# Fitting a minibinder to a DUF4262 protein

This site poses a problem of mixed chemistry: nonpolar side chains, backbone groups and charges lie close together, and a binder must cover the first without leaving the others short of partners. The target is a DUF4262 domain-containing protein from Gammaproteobacteria, and the binder is a helical chain of 80 residues.

Target sequence: MFMESMPTGFVVPPAETQQDSLILEQIKKVGWYNLHIGQEDNQAAFSFSIGHFQQHNHPELILVGLPAEVANQLLNIAVVKIVGAKERLEPYKKYDDFTEGLAVAFIPVELDFYRDYLGYANWYYGGLPKPYPVLQMVWPDREGYFPWEAEFDTSFKQAQPLLGFGPNKP

Starting binder: MSRRRSRLIAWLLRMLVENGFDPVEEMIKEFLSGSSPADEELLVVLRIIQRIKAQFSEQLQRSDEEIRERNRGGKRRRRR

In silico complex, binder last:
């Protein structure tokens, strides 16, 4: 169902706005682009990458419920791992090297969420024959519990909608 | 990647998490200027940090409304 690797002959989409052109230039020059969408009344803030699949056969990353500055720092730590160390981030594994003291984990993003969250990435990858892969970087509560864990602080639940299933799939 | 390169990058990641990107960038620049053994790993990380800083600064100069509308998909493209 999802692309396993970037196919040969992929052509980036044409730019229609100055904003499109800047994103295309940044991906071409830099290798990725982190996009930040601010909070609205009915939607948490979210941030995601564009370019990791094309450049490194790595899923794109999305963070939900964090301010742009925090999300950008976390996404940039991920860049050092993906680009610098050539690491593949694994779903459901806890990583203790993104923040001090607390772990993060990743879950695959389900296709049902692509339209509402990933419009720019959908545009960028629109020429692919199958959907590109995405992982959500999931942050824990203050005690380090993740939303799928029984000890999780439910006051954090609405702040971070999950765009897929945790390791104990319902 | 060599075990030495892996340990250096892992250490740099800890320093980035603990201290942020600016102090680590300055540390790498000072090391490279002082001894001139051009460590390939240090240069790779330095270039990544510089790209990161330039990109985020550019994003802060753009309108949230324009970005949000474009990210909602083809609605903007269909209004030609």
């Amino acid at each position: 169902m999802f692309m396993e690797s970037m196919p040969t002959g992929f052509v980036v989409p044409p730019a229609e706005t100055q904003q499109d052109s800047l994103i295309l230039e940044q991906i071409k020059k830099v290798g990725w682009y982190n996009l930040h969408i601010g909070q609205e009344d009915n939607q948490a803030a979210f941030s995601f990458s564009i370019g990791h699949f094309q450049q490194h056969n790595h899923p794109e990353l999305i963070l939900v419920g964090l301010p742009a500055e925090v999300a950008n720092q976390l996404l940039n730590i991920a860049v050092v791992k993906i680009v610098g160390a050539k690491e593949r981030l694994e779903p459901y594994k806890k990583y203790d090297d993104f923040t001090e003291g607390l772990a993060v984990a990743f879950i695959p993003v389900e296709l049902d969420f692509y339209r509402d969250y990933l419009g720019y990435a959908n545009w960028y990858y629109g020429g692919l024959p199958k959907p590109y892969p995405v992982l959500q970087m999931v942050w824990p509560d203050r005690e380090g519990y993740f939303p799928w864990e029984a000890e999780f602080d439910t006051s954090f639940k609405q702040a971070q909608p999950l765009l897929g299933f945790g390791p104990n799939k319902p | 990647m060599s075990r030495r390169r892996s340990r250096l990058i892992a250490w740099l990641l800890r320093m980035l998490v603990e201290n942020g990107f600016d102090p680590v960038e300055e540390m790498i620049k000072e090391f490279l200027s002082g001894s001139s053994p051009a460590d390939e790993e240090l240069l790779v990380v330095l270039r990544i940090i510089q790209r990161i800083k330039a990109q985020f600064s550019e994003q802060l100069q753009r309108s949230d409304e324009e970005i949000r509308e474009r990210n909602r998909g083809g609605k903007r493209r269909r209004r030609r």

All structures and binding effects here are computed predictions, with no experimental measurement behind them. Every change is made in the binder, and each mutant is compared with the parent sequence, the best design up to that point.

## 1. Positions 58 and 62

Problem: What follows from changing glutamate 58 to isoleucine in helix 3 and arginine 62 to phenylalanine in the next loop?

Solution: Predicted affinity increases, and this mutant becomes the parent sequence. Ile58 trades a hydrogen bond to target Gln26 for contact with Leu22, Gln26 and Tyr33. Phe62 keeps arginine's contact with target Leu22 and adds Gln18 and Gln19. Nonpolar coverage probably suits this patch, though the credit is shared.

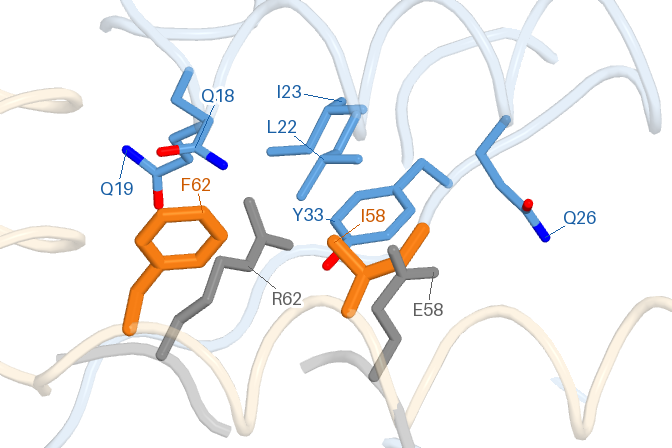
Glutamate 58 to isoleucine and arginine 62 to phenylalanine, with old side chains gray, new ones orange, and target residues including Leu22, Gln26 and Tyr33 blue. Only one of the repeated predictions is pictured each time, with dashes for its possible hydrogen bonds; the text goes by what most predictions agree on, which may be fewer bonds.

## 2. Positions 16 and 17

Problem: How does helix 1 respond to leucine 16 to phenylalanine and valine 17 to asparagine?

Solution: The calculation disfavors the pair. Phe16 loses leucine's faint contact with target Val80. Asn17 hydrogen-bonds to the backbone of target Thr99 and Glu100 but gives up valine's contact with Ile77, while binder Phe21 leaves target Asn76. The new bonds apparently cannot repay the lost packing.

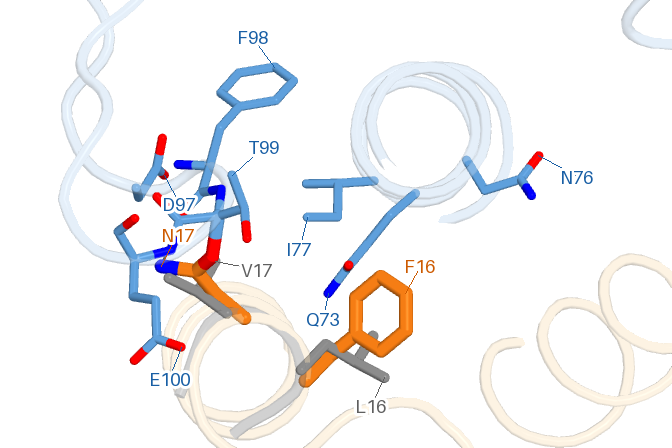
Valine 17 to asparagine and leucine 16 to phenylalanine, near target Ile77, Thr99 and Glu100.

## 3. Positions 55 and 66

Problem: What comes of glutamine 55 to methionine in helix 3, with glutamate 66 to lysine in helix 4?

Solution: These changes are predicted to be harmful, and the binder cannot be placed reliably. Gln55 hydrogen-bonds to the backbone of target Trp32 and Asn34, which methionine cannot reproduce. Glu66 only grazes target Gln19, making position 55 the likelier cause.

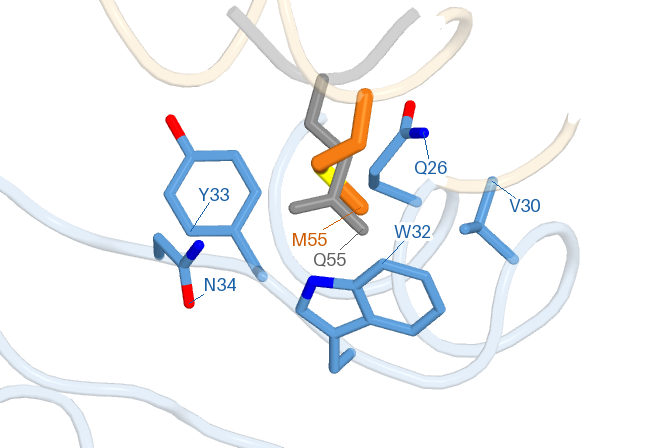
Glutamine 55 to methionine, beside target Trp32, Tyr33 and Asn34.

## 4. Positions 16 and 55

Problem: What happens with leucine 16 to arginine and glutamine 55 to aspartate?

Solution: Predicted affinity decreases, again without a trustworthy pose. Arginine introduces charge where leucine brushes target Ile77 and Val80. Aspartate lacks the amide hydrogens that glutamine can offer the target backbone. Either could be responsible.

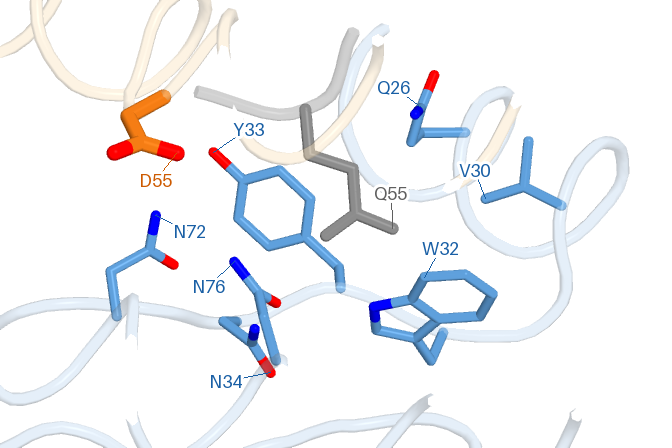
Glutamine 55 to aspartate, laid onto the parent's pose near target Trp32 and Asn34.

## 5. Positions 58 and 62

Problem: What is the effect of isoleucine 58 to methionine and phenylalanine 62 to methionine?

Solution: The pair is predicted to be harmless but brings no clear gain, so the parent sequence stays. Met58 keeps target Gln26 and Tyr33 while losing Leu22; Met62 keeps Gln19 and Leu22 while losing Gln18. This patch seems to accept several nonpolar shapes.

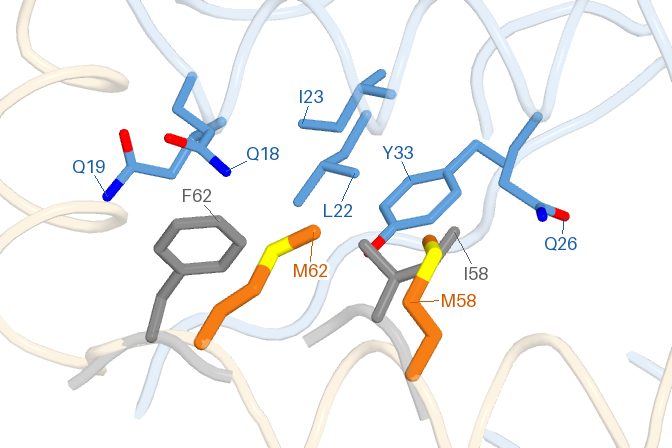
Isoleucine 58 and phenylalanine 62 to methionine, by target Gln19, Leu22, Gln26 and Tyr33.

## 6. Positions 16 and 54

Problem: How does leucine 16 to alanine fare alongside alanine 54 to serine in helix 3?

Solution: This mutant is disfavored by the calculation. Ser54 gains a hydrogen bond to target Gln26, but Ala16 makes no lasting contact. Nearby, binder Leu13 leaves target Lys81, and binder Val17 leaves target Phe98 and Thr99. Leu16 may help seat helix 1 despite its light touch.

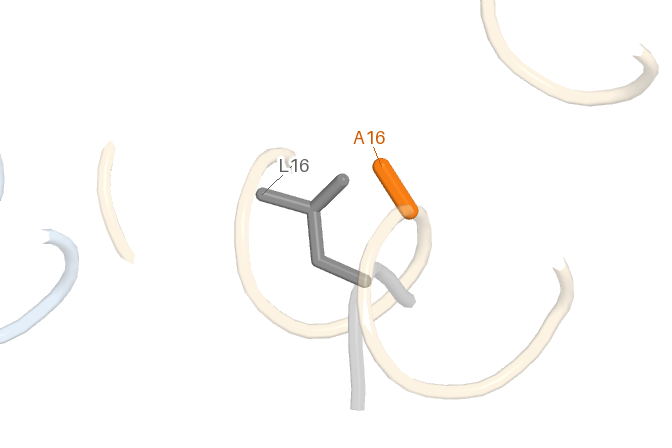
Leucine 16 to alanine, with the parent laid onto the new pose and no target residue close enough to draw.

## 7. Positions 18 and 21

Problem: What results from glutamate 18 to aspartate in helix 1 and phenylalanine 21 to tyrosine in helix 2?

Solution: Together they are predicted to be harmful. Asp18 withdraws from the like charge of target Glu100, but Tyr21 loses phenylalanine's contacts with target Asn76 and Ile77. The added hydroxyl may fit poorly there, outweighing any relief from repulsion.

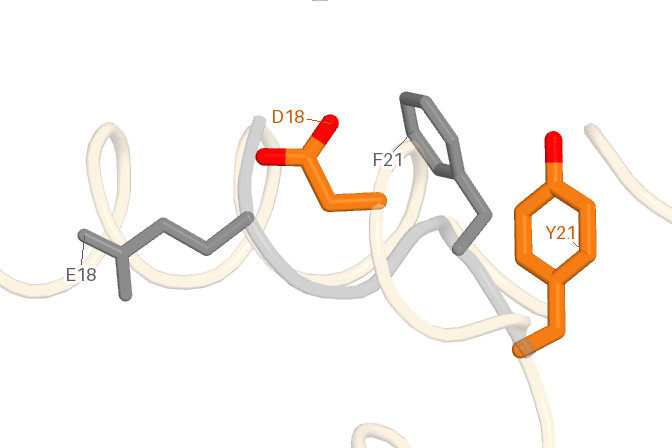
Phenylalanine 21 to tyrosine and glutamate 18 to aspartate, with the parent laid onto the new pose and no target residue in drawing range.

## 8. Positions 21 and 77

Problem: What about phenylalanine 21 to leucine, with arginine 77 to glutamate in helix 4?

Solution: Predicted affinity is about unchanged, and the parent sequence is retained. Binder position 77 has no stable contact in either form. Leu21 loses target Asn76 and Ile77, just as tyrosine does, so that loss alone cannot explain the previous result. Remaining nonpolar may matter more.

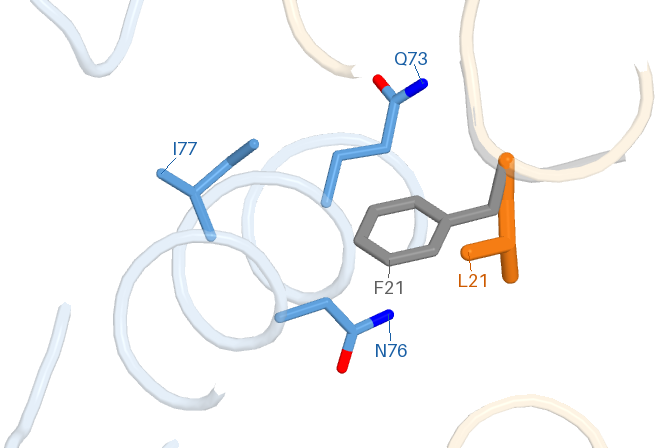
Phenylalanine 21 to leucine, near target Gln73, Asn76 and Ile77.

## 9. Positions 51 and 66

Problem: Where do arginine 51 to phenylalanine in helix 3 and glutamate 66 to valine lead?

Solution: The calculation finds them harmless, with no advantage worth keeping. Phe51 rests against target Val30 and Trp32 as arginine does, and Val66 still only skims target Gln19. Binder Leu16 gains contact with target Val80, while binder Ile52 loses target Trp32 and Val79.

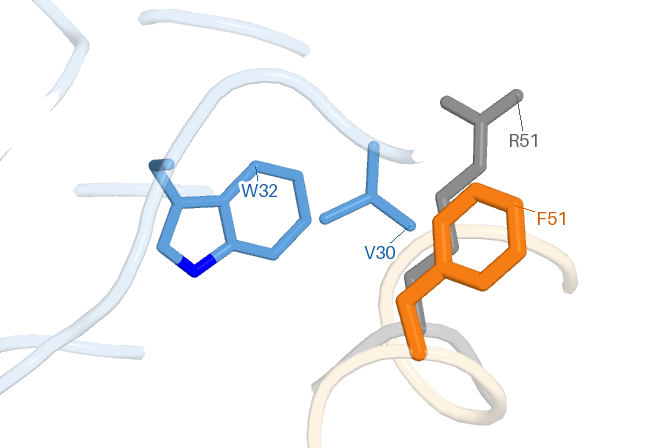
Arginine 51 to phenylalanine, beside target Val30 and Trp32.

## 10. Positions 48 and 70

Problem: What do isoleucine 48 to leucine in helix 3 and arginine 70 to isoleucine in helix 4 do?

Solution: They are predicted to be helpful, and both enter the parent sequence. Leu48 replaces glancing contacts with packing against target Val83. Ile70 surrenders arginine's salt bridges to target Glu16 and Asp20, but lies against Gln19, Ile23, Leu35 and Tyr120. Burying nonpolar surface may be worth more than exposed charge pairs, although neither change is tested alone.

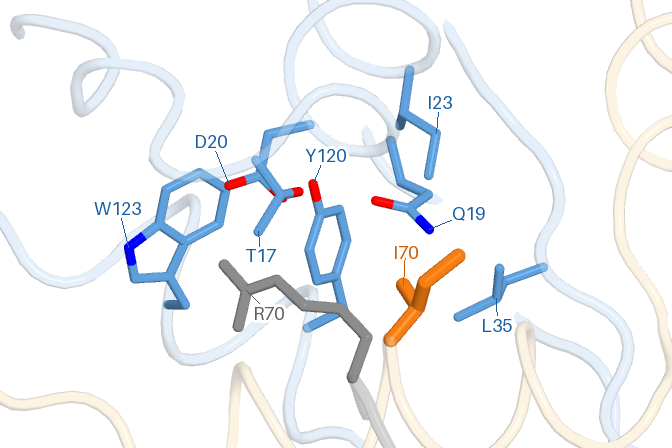
Arginine 70 to isoleucine, among target Asp20, Ile23, Leu35 and Tyr120.

## 11. Positions 51 and 66

Problem: How does this parent take arginine 51 to phenylalanine with glutamate 66 to asparagine?

Solution: Predicted affinity decreases sharply, and no dependable pose emerges. Arg51 now hydrogen-bonds to the backbone of target Val30, which phenylalanine cannot do; Glu66 remains marginal. Since mutant 9 tolerates Phe51, the different parent or Asn66 may account for the drop.

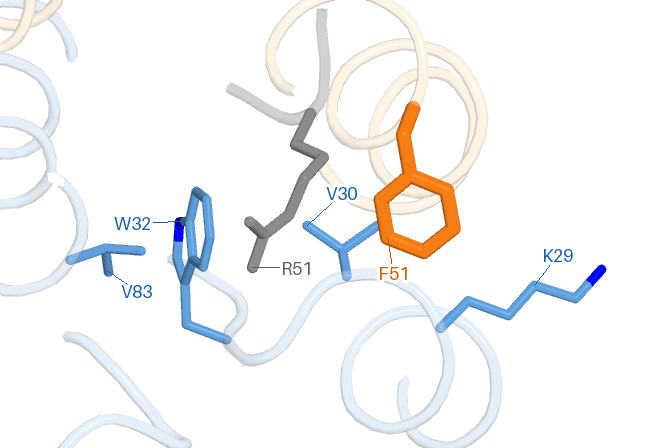
Arginine 51 to phenylalanine, laid onto the parent's pose by target Val30 and Trp32.

## 12. Positions 12 and 54

Problem: What follows from leucine 12 to glutamine in helix 1 and alanine 54 to valine?

Solution: The calculation strongly disfavors this mutant and leaves its placement uncertain. Glutamine puts a polar group where Leu12 meets target Val80. The backbone of Ala54 hydrogen-bonds to target Gln26, and branched valine might crowd that approach or weaken the helix.

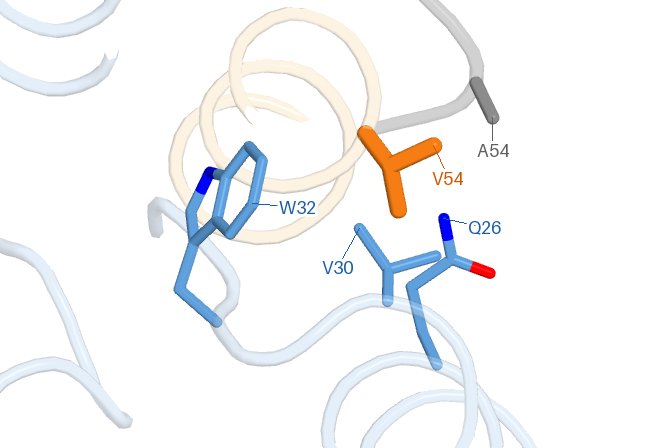
Alanine 54 to valine, laid onto the parent's pose near target Gln26, Val30 and Trp32.

## 13. Positions 18 and 55

Problem: What happens with glutamate 18 to arginine and glutamine 55 to asparagine?

Solution: The calculation favors this pair, which is carried forward. Arg18 forms a salt bridge with target Glu100, which glutamate only grazes. Asn55 loses target Gln26 and Asn34 but retains the hydrogen bond to Trp32's backbone and contact with Trp32 and Tyr33. Plausibly the charge reversal helps while the shorter amide preserves what methionine and aspartate cannot.

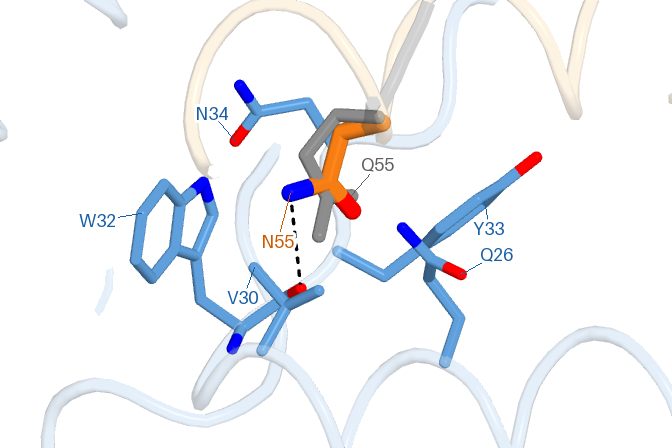
Glutamine 55 to asparagine, beside target Trp32, Tyr33 and Asn34.

## 14. Positions 48 and 56

Problem: How does helix 3 respond to leucine 48 to alanine and phenylalanine 56 to isoleucine?

Solution: The pair is predicted to be very harmful. Ala48 still reaches target Val83, but Ile56 loses phenylalanine's contact with target His36 and only brushes Asn72 and Asn76. The binder shifts, and helix 1 loses some contacts. The larger side chains probably brace the pose.

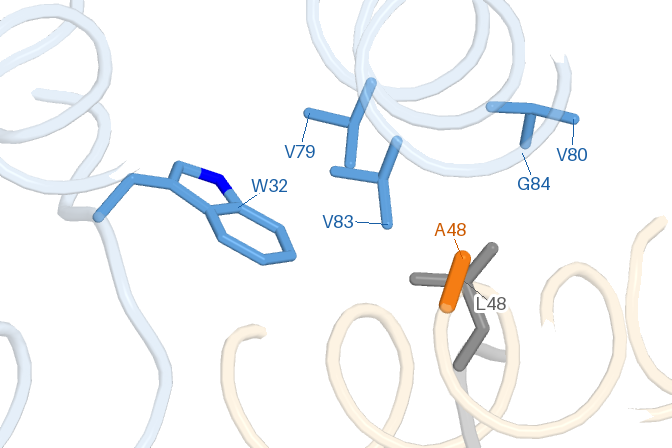
Leucine 48 to alanine, near target Val80, Val83 and Gly84.

## 15. Positions 21 and 75

Problem: What comes of phenylalanine 21 to aspartate, with lysine 75 to arginine in helix 4?

Solution: A large decrease in affinity is predicted. Asp21 abandons target Gln73, Asn76 and Ile77, putting charge in a position that has so far fared best when nonpolar. Arg75 gains a hydrogen bond to the backbone of target Arg115 but sits close to its positive charge. Both could contribute.

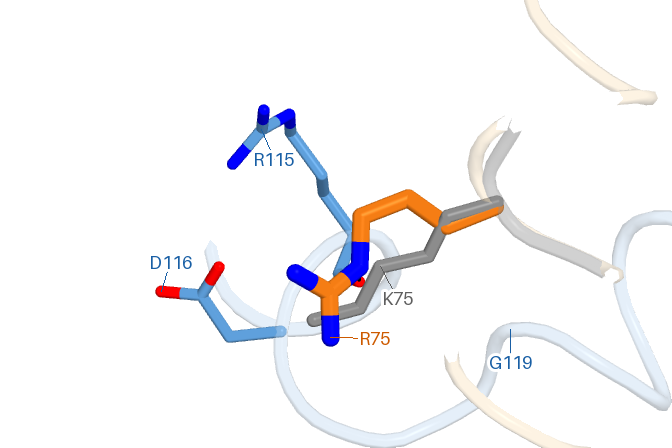
Lysine 75 to arginine, by target Arg115, Asp116 and Gly119.

## What this target wants

The best design is mutant 13, which combines Arg18, Leu48, Asn55, Ile58, Phe62 and Ile70. Its modelled interface is confident, and the calculation favors it far above the start.

Final binder: MSRRRSRLIAWLLRMLVRNGFDPVEEMIKEFLSGSSPADEELLVVLRLIQRIKANFSIQLQFSDEEIREINRGGKRRRRR

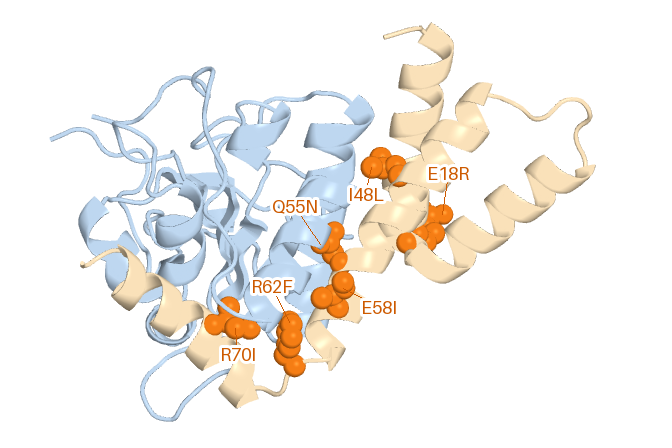
The final complex, with the target pale blue, the binder pale orange and side chains that differ from the start as orange spheres.

The predictions favor nonpolar side chains at binder positions 58, 62 and 70, covering the target surface around Leu22, Ile23, Tyr33 and Leu35. They also favor Leu12, Leu16, Val17, Phe21 and Leu48 along the target helix bearing Ile77, Val80 and Val83, with Phe56 against target His36.

Favored polar groups have specific partners: an amide at binder position 55 for the backbone of target Trp32, and arginine at 18 for target Glu100. Binder Gln59, Arg68 and Asn71 also bond to the target backbone, but their importance is untested.

The calculation disfavors mutants that put polar or charged groups at 12, 16, 17 or 21, remove the amide at 55, or shrink 48 and 56 together. Because every change comes paired with another, each single-position preference remains an inference.